# Reading a nanobody interface, swap by swap

The target is a tetratricopeptide repeat group 5 domain-containing protein from Alcaligenaceae, possibly just one domain of it.

Target sequence: MACDVLRVLAYAQLQNNQPGNALTLLTALGYLDGLDVRSRAMKALAQLRGGAPADALATLQEGTDKGEDMPLFNLIRAQAYMKQGQTTLARAAMQRFVSTRDRAPNLSPKR

Starting nanobody: QVQLQESGGGLVQAGGSLRLSCAASGTISHIDAMGWYRQAPGKEREFVATILEGGSTFYADSVKGRFTISRDNAKNTVYLQMNSLKPEDTAVYYCAVVQILSSNFQYWGQGTQVTVSS

Co-folded model of the target and the binder:
Amino acid sequence: MACDVLRVLAYAQLQNNQPGNALTLLTALGYLDGLDVRSRAMKALAQLRGGAPADALATLQEGTDKGEDMPLFNLIRAQAYMKQGQTTLARAAMQRFVSTRDRAPNLSPKR
Amino acid sequence: QVQLQESGGGLVQAGGSLRLSCAASGTISHIDAMGWYRQAPGKEREFVATILEGGSTFYADSVKGRFTISRDNAKNTVYLQMNSLKPEDTAVYYCAVVQILSSNFQYWGQGTQVTVSS
């Protein structure tokens, strides 16, 4: 199925600083197969980098409403809220990002 | 893929200042955030400060007003200016870098010791 190709291409477009192209691919993926949590983060990142912070927040909320979440959502929210001038909401989102146990291990580097 | 080198730690008297530096090297494409964490003996690692790609900064309440984070994008280096140091600031300070699109998402340095004597 072409859905795995859409994910790879969208990732490549984000890496190549083409958020508009990435958003087009991830929107198509959403209609064809739905978005998993990482593809949803990529769509929100594409919206944020493409200058649409409100859309990025809505995209992440749709995932959260379905019980999907990952630490990256809060980093994207913080950036989106800052672009909107919502400093208090950005600080709250950043606090959630830095406090999430899935962020990075609290351990020293593995031996 | 990314290696982090901290420097600038040391021993200082309470009320003094230190400036920590952290240089990122290796395969560096896009750094979404750079920050500092610290861990005192017997304590869990805690957040200190983060600076986002766009320049926005965030601080833990315990350091706000005393610490300033900044970055030099040309050198891929983040700095932590620590003023009005207190014995409670004694910890190993770790640099952290976030790359949203990397497989690891976040990279950690080896840490630098900061000791504040009363």

Every structure and outcome here comes from computer prediction, with nothing measured at the bench. Numbering is sequential along each chain, not by an antibody scheme.

The starting design lies against the target's helices. In CDR1, Asp32 forms a salt bridge with target Arg49. In CDR2, Phe58 rests on target Met82, Ala90, Arg91 and Met94. In CDR3, Val98, Ile100, Leu101 and Phe105 cover a leucine-rich surface. Each mutant is built on and compared with the best design so far, called the parent, and every swap is in the binder.

## 1. V98I and I100F

Consider V98I with I100F. Do they raise, lower or preserve predicted binding?

Result: They lower it. Ile98 keeps valine's partners, target Leu75 and Phe97. Phe100 retains target Leu45, Leu72 and Leu75 and adds Ile76 and Gln79, but binder Leu52 loses target Met94. The extra bulk may fit poorly despite touching more.

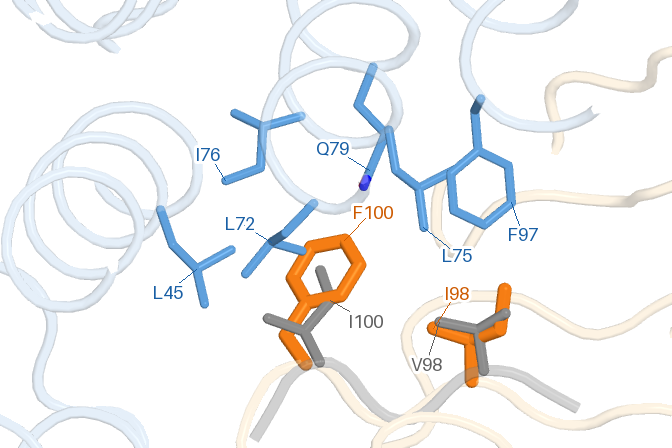
I100F and V98I near target Leu45, Leu75 and Phe97, with old side chains gray, new ones orange and target residues blue. Here and below, any dashes link polar atoms that lie close in one sampled model; the description keeps to bonds found in a majority of the models.

## 2. D32A, L52F and I100D

Evaluate D32A, L52F and I100D: better binder, worse binder or equivalent?

Result: A far worse binder, by prediction. The model finds no reliable placement, so new contacts cannot be read. The swaps remove the salt bridge to target Arg49, enlarge the residue against target Gln79 and Met94, and put a charge where isoleucine met leucines. Any could contribute.

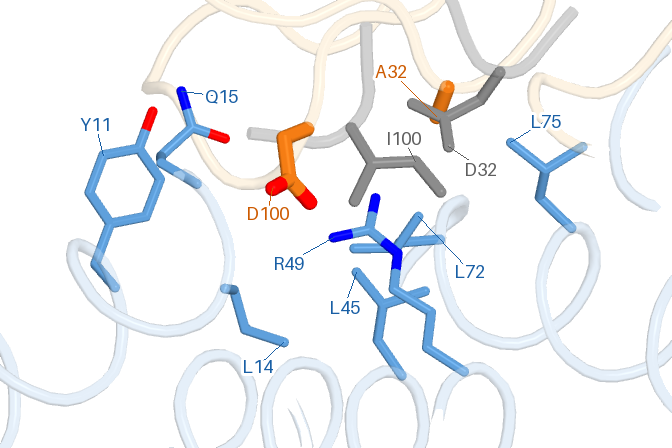
I100D and D32A with target Leu45, Arg49, Leu72 and Leu75.

## 3. S56K and F105E

Would S56K with F105E disrupt binding?

Result: Yes, predicted binding weakens. Glu105 still touches target Leu72 and gains a salt bridge to Arg38. Lys56 keeps target Met82 but brings positive charge near Arg91. Repulsion, or the loss of the ring at 105, may outweigh the new bridge.

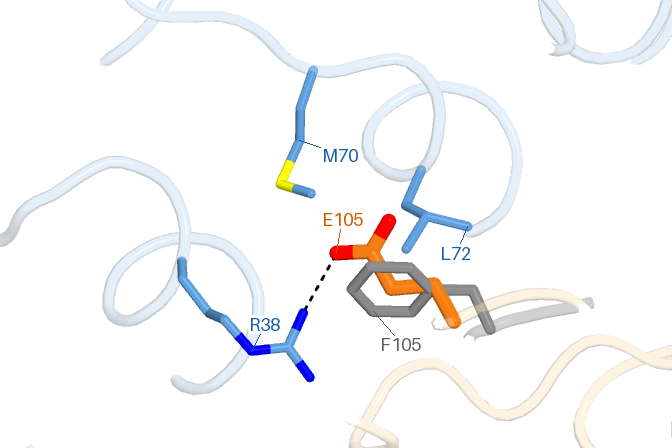
F105E with target Arg38, Met70 and Leu72.

## 4. F58D and L101F

Would F58D and L101F help or hurt the interaction?

Result: They hurt badly in the model, and the binder shifts. Asp58 forms a salt bridge with target Arg91 but gives up Ala90 and Met94. Phe101 keeps leucine's packing partners while losing the backbone hydrogen bond to target Tyr11. Charge pairing seems a poor substitute for nonpolar cover.

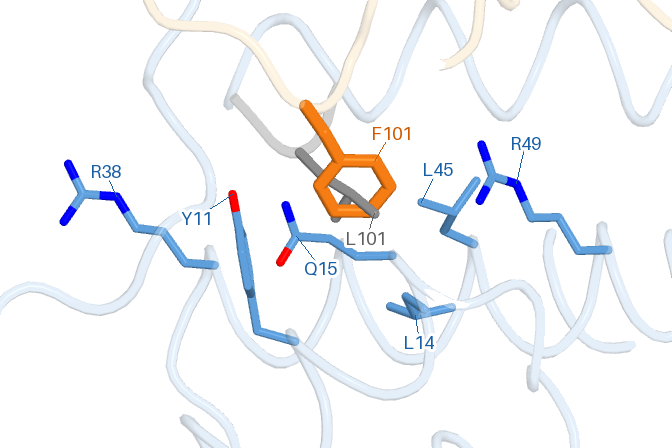
L101F with target Tyr11, Leu14, Gln15 and Leu45.

## 5. S29F and Q106F

Do S29F and Q106F turn this into a better or a worse binder?

Result: A better one, by prediction, and it becomes the parent. Ser29 only grazed target Gln15, and Gln106 only grazed target Phe97. The rings now lie against those residues, with Phe106 also reaching target Arg101. Binder Ile100 gains target Met42 and a backbone hydrogen bond to Arg38. Filling loose edges probably helps.

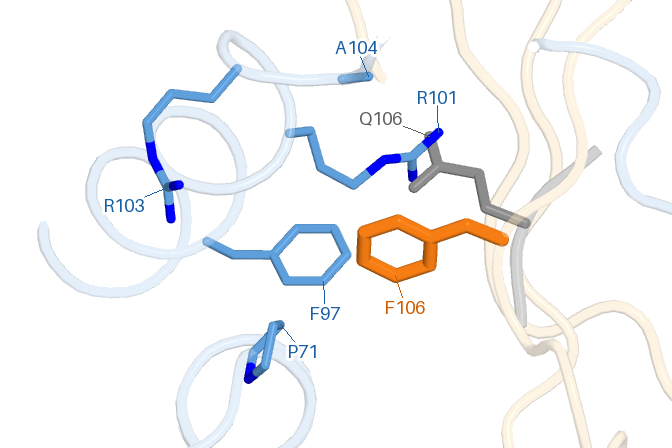
Q106F with target Phe97 and Arg101.

## 6. F29Y and I100M

Can you tell whether F29Y with I100M improves or worsens binding?

Result: Neither; the prediction looks neutral, and the parent stays. Tyr29 rests on target Gln15 as phenylalanine did. Met100 keeps the target's leucines and the backbone bond to Arg38, trading Met42 for Ile76. Both swaps preserve the general chemistry, which likely explains the tie.

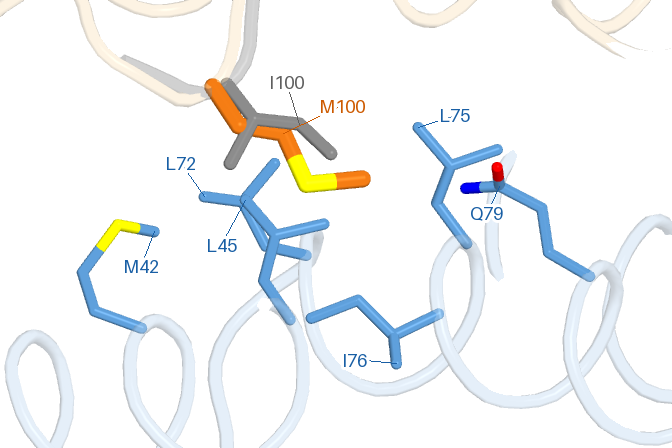
I100M with target Met42, Leu45, Leu72, Leu75 and Ile76.

## 7. G54D and F105W

Consider G54D with F105W. Does predicted binding rise, fall or hold?

Result: It rises, and both swaps are carried forward. Phe105 touched target Pro71 and Leu72; the broader tryptophan also reaches Phe97 and Arg103. Asp54 merely brushes target Met82, where glycine had no lasting contact. Tryptophan is the likelier contributor, though it is not tested alone.

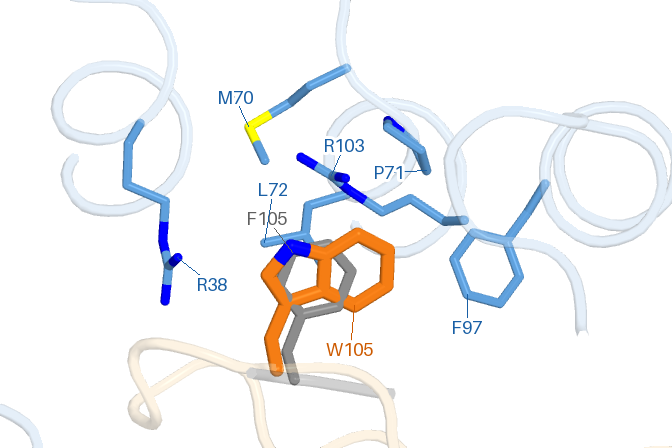
F105W with target Pro71, Leu72, Phe97 and Arg103.

## 8. F58I and S102D

Evaluate F58I with S102D: better, worse or equivalent?

Result: Far worse in the model. Ile58 touches the same target residues as phenylalanine. Asp102 loses serine's backbone hydrogen bond to target Arg38, and binder Phe29 leaves target Gln15. The contacts hardly explain so large a drop, though a branched chain may cover the patch less snugly than a flat ring.

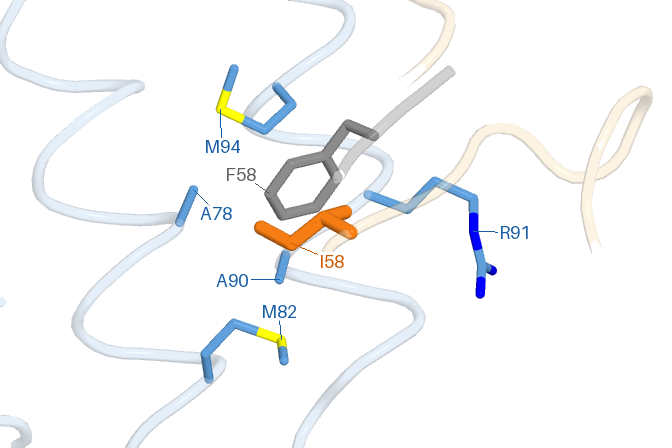
F58I with target Met82, Ala90, Arg91 and Met94.

## 9. F29S and F58V

Would F29S with F58V disrupt binding?

Result: Yes, predicted binding falls sharply. Ser29 has no stable hold on target Gln15, and Val58 keeps target Arg91 and Met94 but loses Met82 and Ala90. Shrinking both rings probably leaves too much surface uncovered.

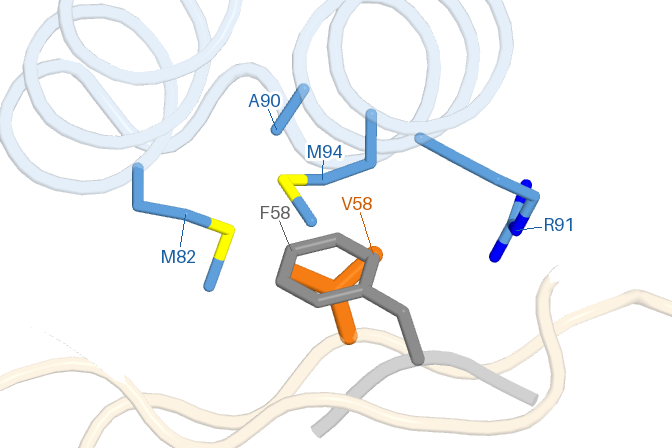
F58V with target Met82, Ala90, Arg91 and Met94.

## 10. F58W, W105V and F106E

Would F58W, W105V and F106E help or hurt?

Result: They hurt the modelled interaction. Trp58 keeps all of phenylalanine's partners, but Val105 retains only target Leu72, and Glu106 lets go of target Phe97. With neither position covering Phe97, the CDR3 swaps are the likelier cause.

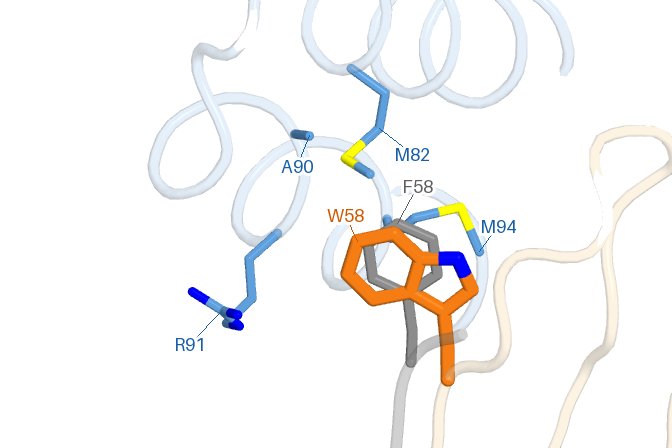
F58W with target Met82, Ala90, Arg91 and Met94.

## 11. I100D and F106Y

Do I100D and F106Y make a better or a worse binder?

Result: A much worse one, by prediction, in an altered pose. Asp100 abandons target Met42, the leucines and the Arg38 bond, touching Tyr11 instead. Tyr106 moves from target Phe97 to Arg101. Burying a carboxylate among nonpolar side chains is costly, which may explain the displacement.

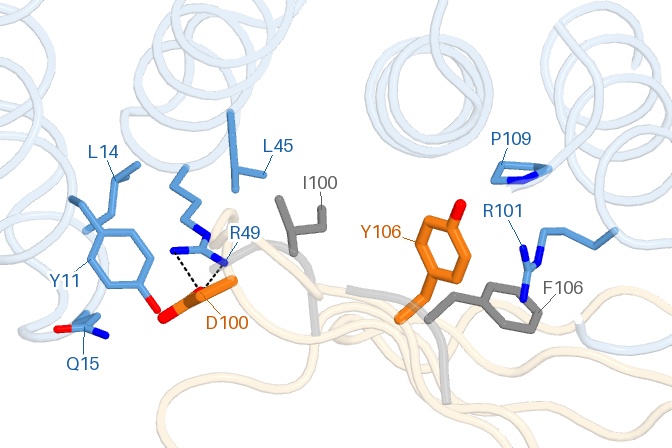
I100D and F106Y with target Tyr11, Leu45 and Arg101.

## 12. D32F and V98S

Does D32F with V98S improve or worsen binding?

Result: Neither; predicted binding is about level, and the parent stays. The pose moves, however. Phe32 exchanges the salt bridge with target Arg49 for packing against Leu45, Leu75, Ile76 and Gln79, while Ser98 nearly loses target Leu75 and Phe97. New nonpolar contact may offset the losses.

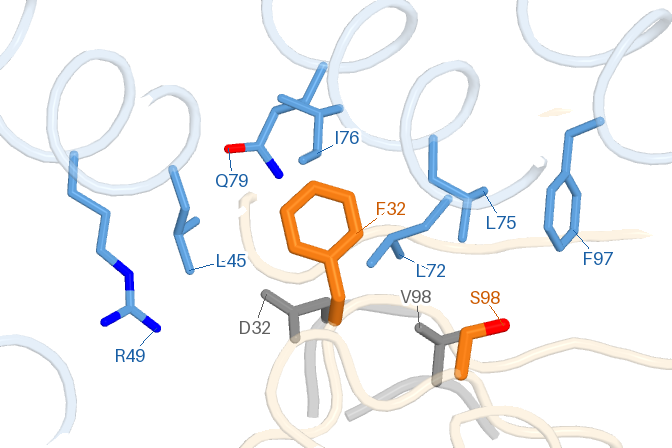
D32F and V98S with target Leu45, Arg49, Leu75 and Phe97.

## 13. F29Y, I100V and W105Q

Consider F29Y, I100V and W105Q. Do they raise, lower or preserve binding?

Result: They lower it in the model. Tyr29 keeps target Gln15, but the shorter Val100 misses target Leu75. Gln105 touches target Arg38 and Leu72, surrendering Pro71, Phe97 and Arg103. Since F29Y appeared in a neutral mutant, thinner CDR3 packing is the probable cause.

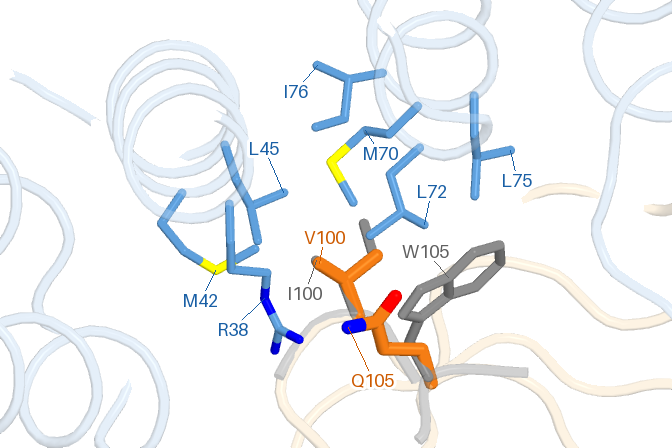
I100V and W105Q with target Arg38, Leu72 and Leu75.

## 14. S102D, S103E and F106S

Evaluate S102D, S103E and F106S: better, worse or equivalent?

Result: Better, by prediction, and this mutant becomes the parent. Ser106 trades packing on target Phe97 for a hydrogen bond to Arg101, which binder Trp108 now also contacts. The backbone bond to target Arg38 survives at binder position 102, fades at 103 and appears at 101. The new acids may suit this arginine-rich region, although neither forms a salt bridge. S102D also appeared in a far worse mutant, so context seems to matter.

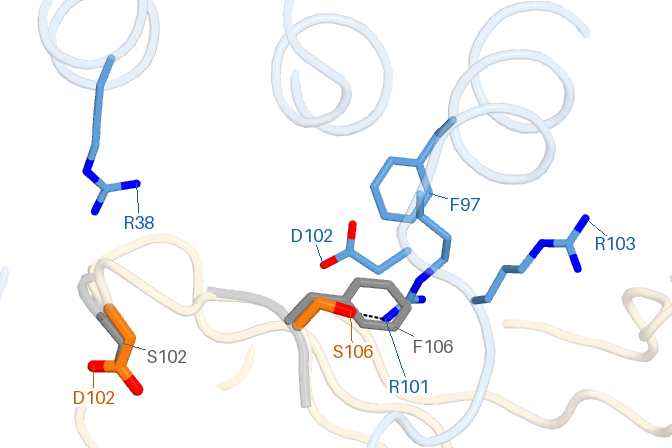
F106S and S102D with target Arg38, Phe97 and Arg101.

## 15. H30D and F58Y

Would H30D with F58Y disrupt binding?

Result: No, predicted binding looks undisturbed, and the parent is kept. Asp30 replaces histidine's packing on target Arg49 with a salt bridge. Tyr58 holds target Arg91 and Met94 but loses Met82 and Ala90. Valine lost the same partners in a far worse mutant, hinting that the ring itself matters, though the accompanying swaps differ.

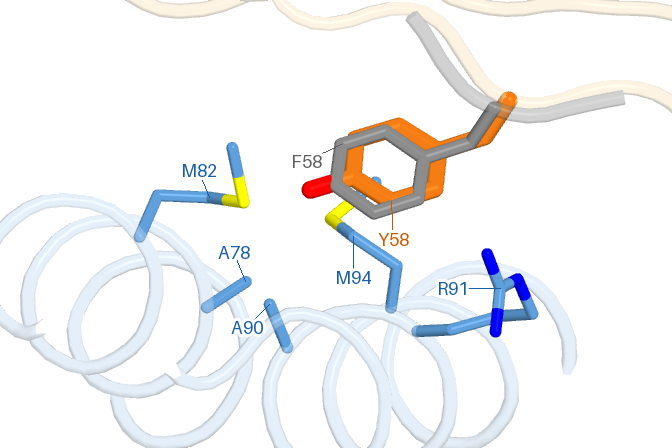
F58Y with target Met82, Ala90, Arg91 and Met94.

## 16. F29I and V98F

Would F29I and V98F help or hurt?

Result: They hurt greatly in the prediction. Ile29 still meets target Gln15, while Phe98 keeps target Phe97 and loses Leu75. Binder Leu101 switches its backbone bond from target Arg38 to Tyr11, and Ser106 loses its bond to target Arg101. A bulky ring at 98 may push CDR3 out of position.

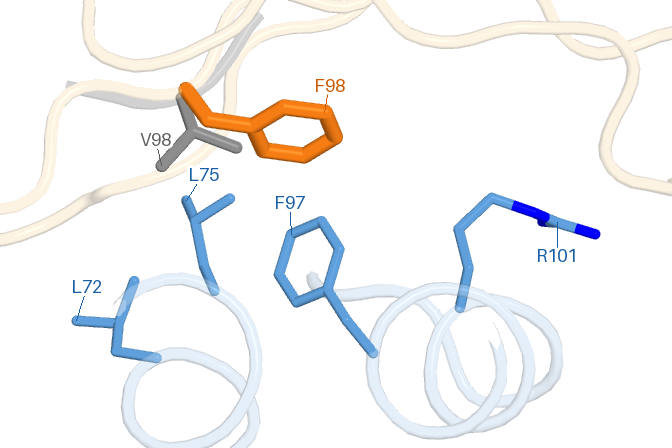
V98F with target Leu75, Phe97 and Arg101.

## 17. A96Y and V98L

Do A96Y and V98L make a better or a worse binder?

Result: A worse one, as modelled. Tyr96 lies against target Arg101, which alanine only skimmed, and Leu98 keeps target Leu75 and Phe97. Binder Ala33 loses target Leu75. The contacts explain little, but every mutant enlarging position 98 has fared worse, suggesting limited room.

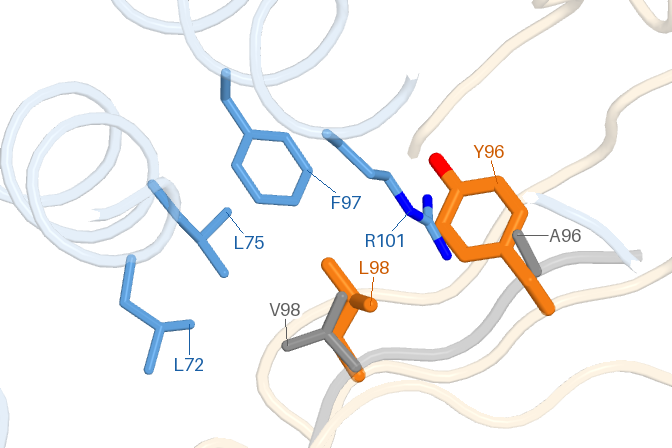
V98L and A96Y with target Leu75, Phe97 and Arg101.

## 18. H30E and S106Q

Can you tell whether H30E with S106Q improves or worsens binding?

Result: Neither; it is predicted to be comparable, so the parent stands. Glu30 keeps histidine's contact with target Arg49 and adds a salt bridge. Gln106 loses the hydrogen bond to target Arg101 and only brushes Phe97. Gain and loss may cancel.

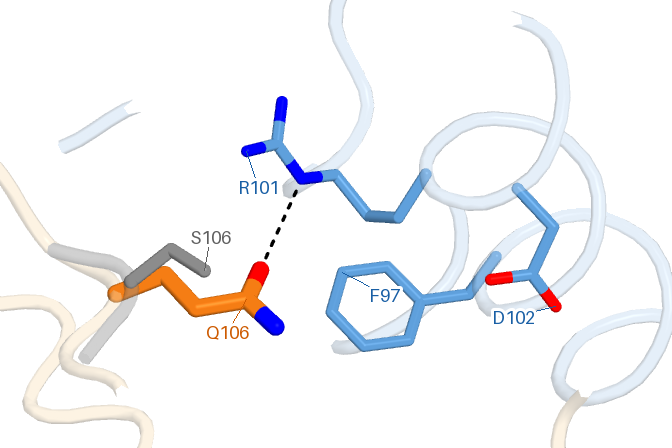
S106Q with target Phe97 and Arg101.

## What this target wants

The best design is mutant 14, which carries S29F, G54D, S102D, S103E, F105W and Q106S. Its interface is modelled with confidence, and it is predicted to bind far better than the start.

Final sequence: QVQLQESGGGLVQAGGSLRLSCAASGTIFHIDAMGWYRQAPGKEREFVATILEDGSTFYADSVKGRFTISRDNAKNTVYLQMNSLKPEDTAVYYCAVVQILDENWSYWGQGTQVTVSS

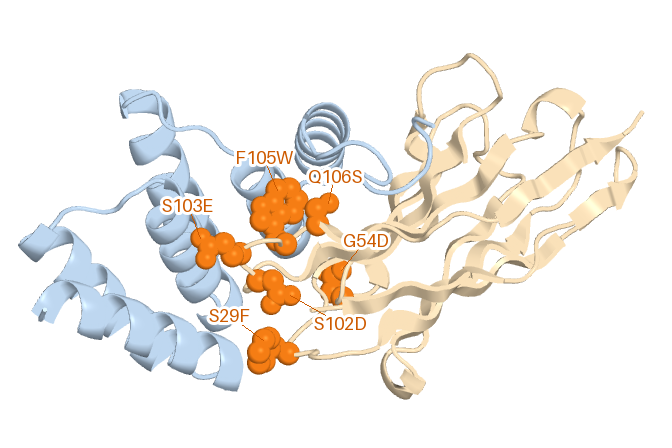
The final complex, with the target pale blue, the binder pale orange and side chains that differ from the start as orange spheres.

Because the swaps come in groups, preferences at single positions remain inferences. The predictions favor a nonpolar core: isoleucine or methionine at binder position 100 against target Leu45, Leu72 and Leu75, tryptophan at 105 over target Pro71, Leu72 and Phe97, and nothing larger than valine at 98. At binder position 58 they favor phenylalanine, with tyrosine tolerated, over target Arg91 and Met94. At 29 they favor an aromatic ring against target Gln15.

Around that core, the best design meets the target's arginines with polar groups: Asp32 at Arg49, the CDR3 backbone at Arg38 and Ser106 at Arg101. Further salt bridges bring no evident gain. The predictions argue against charge at binder position 100, extra bulk at 98, and giving up the rings at 58 or 105.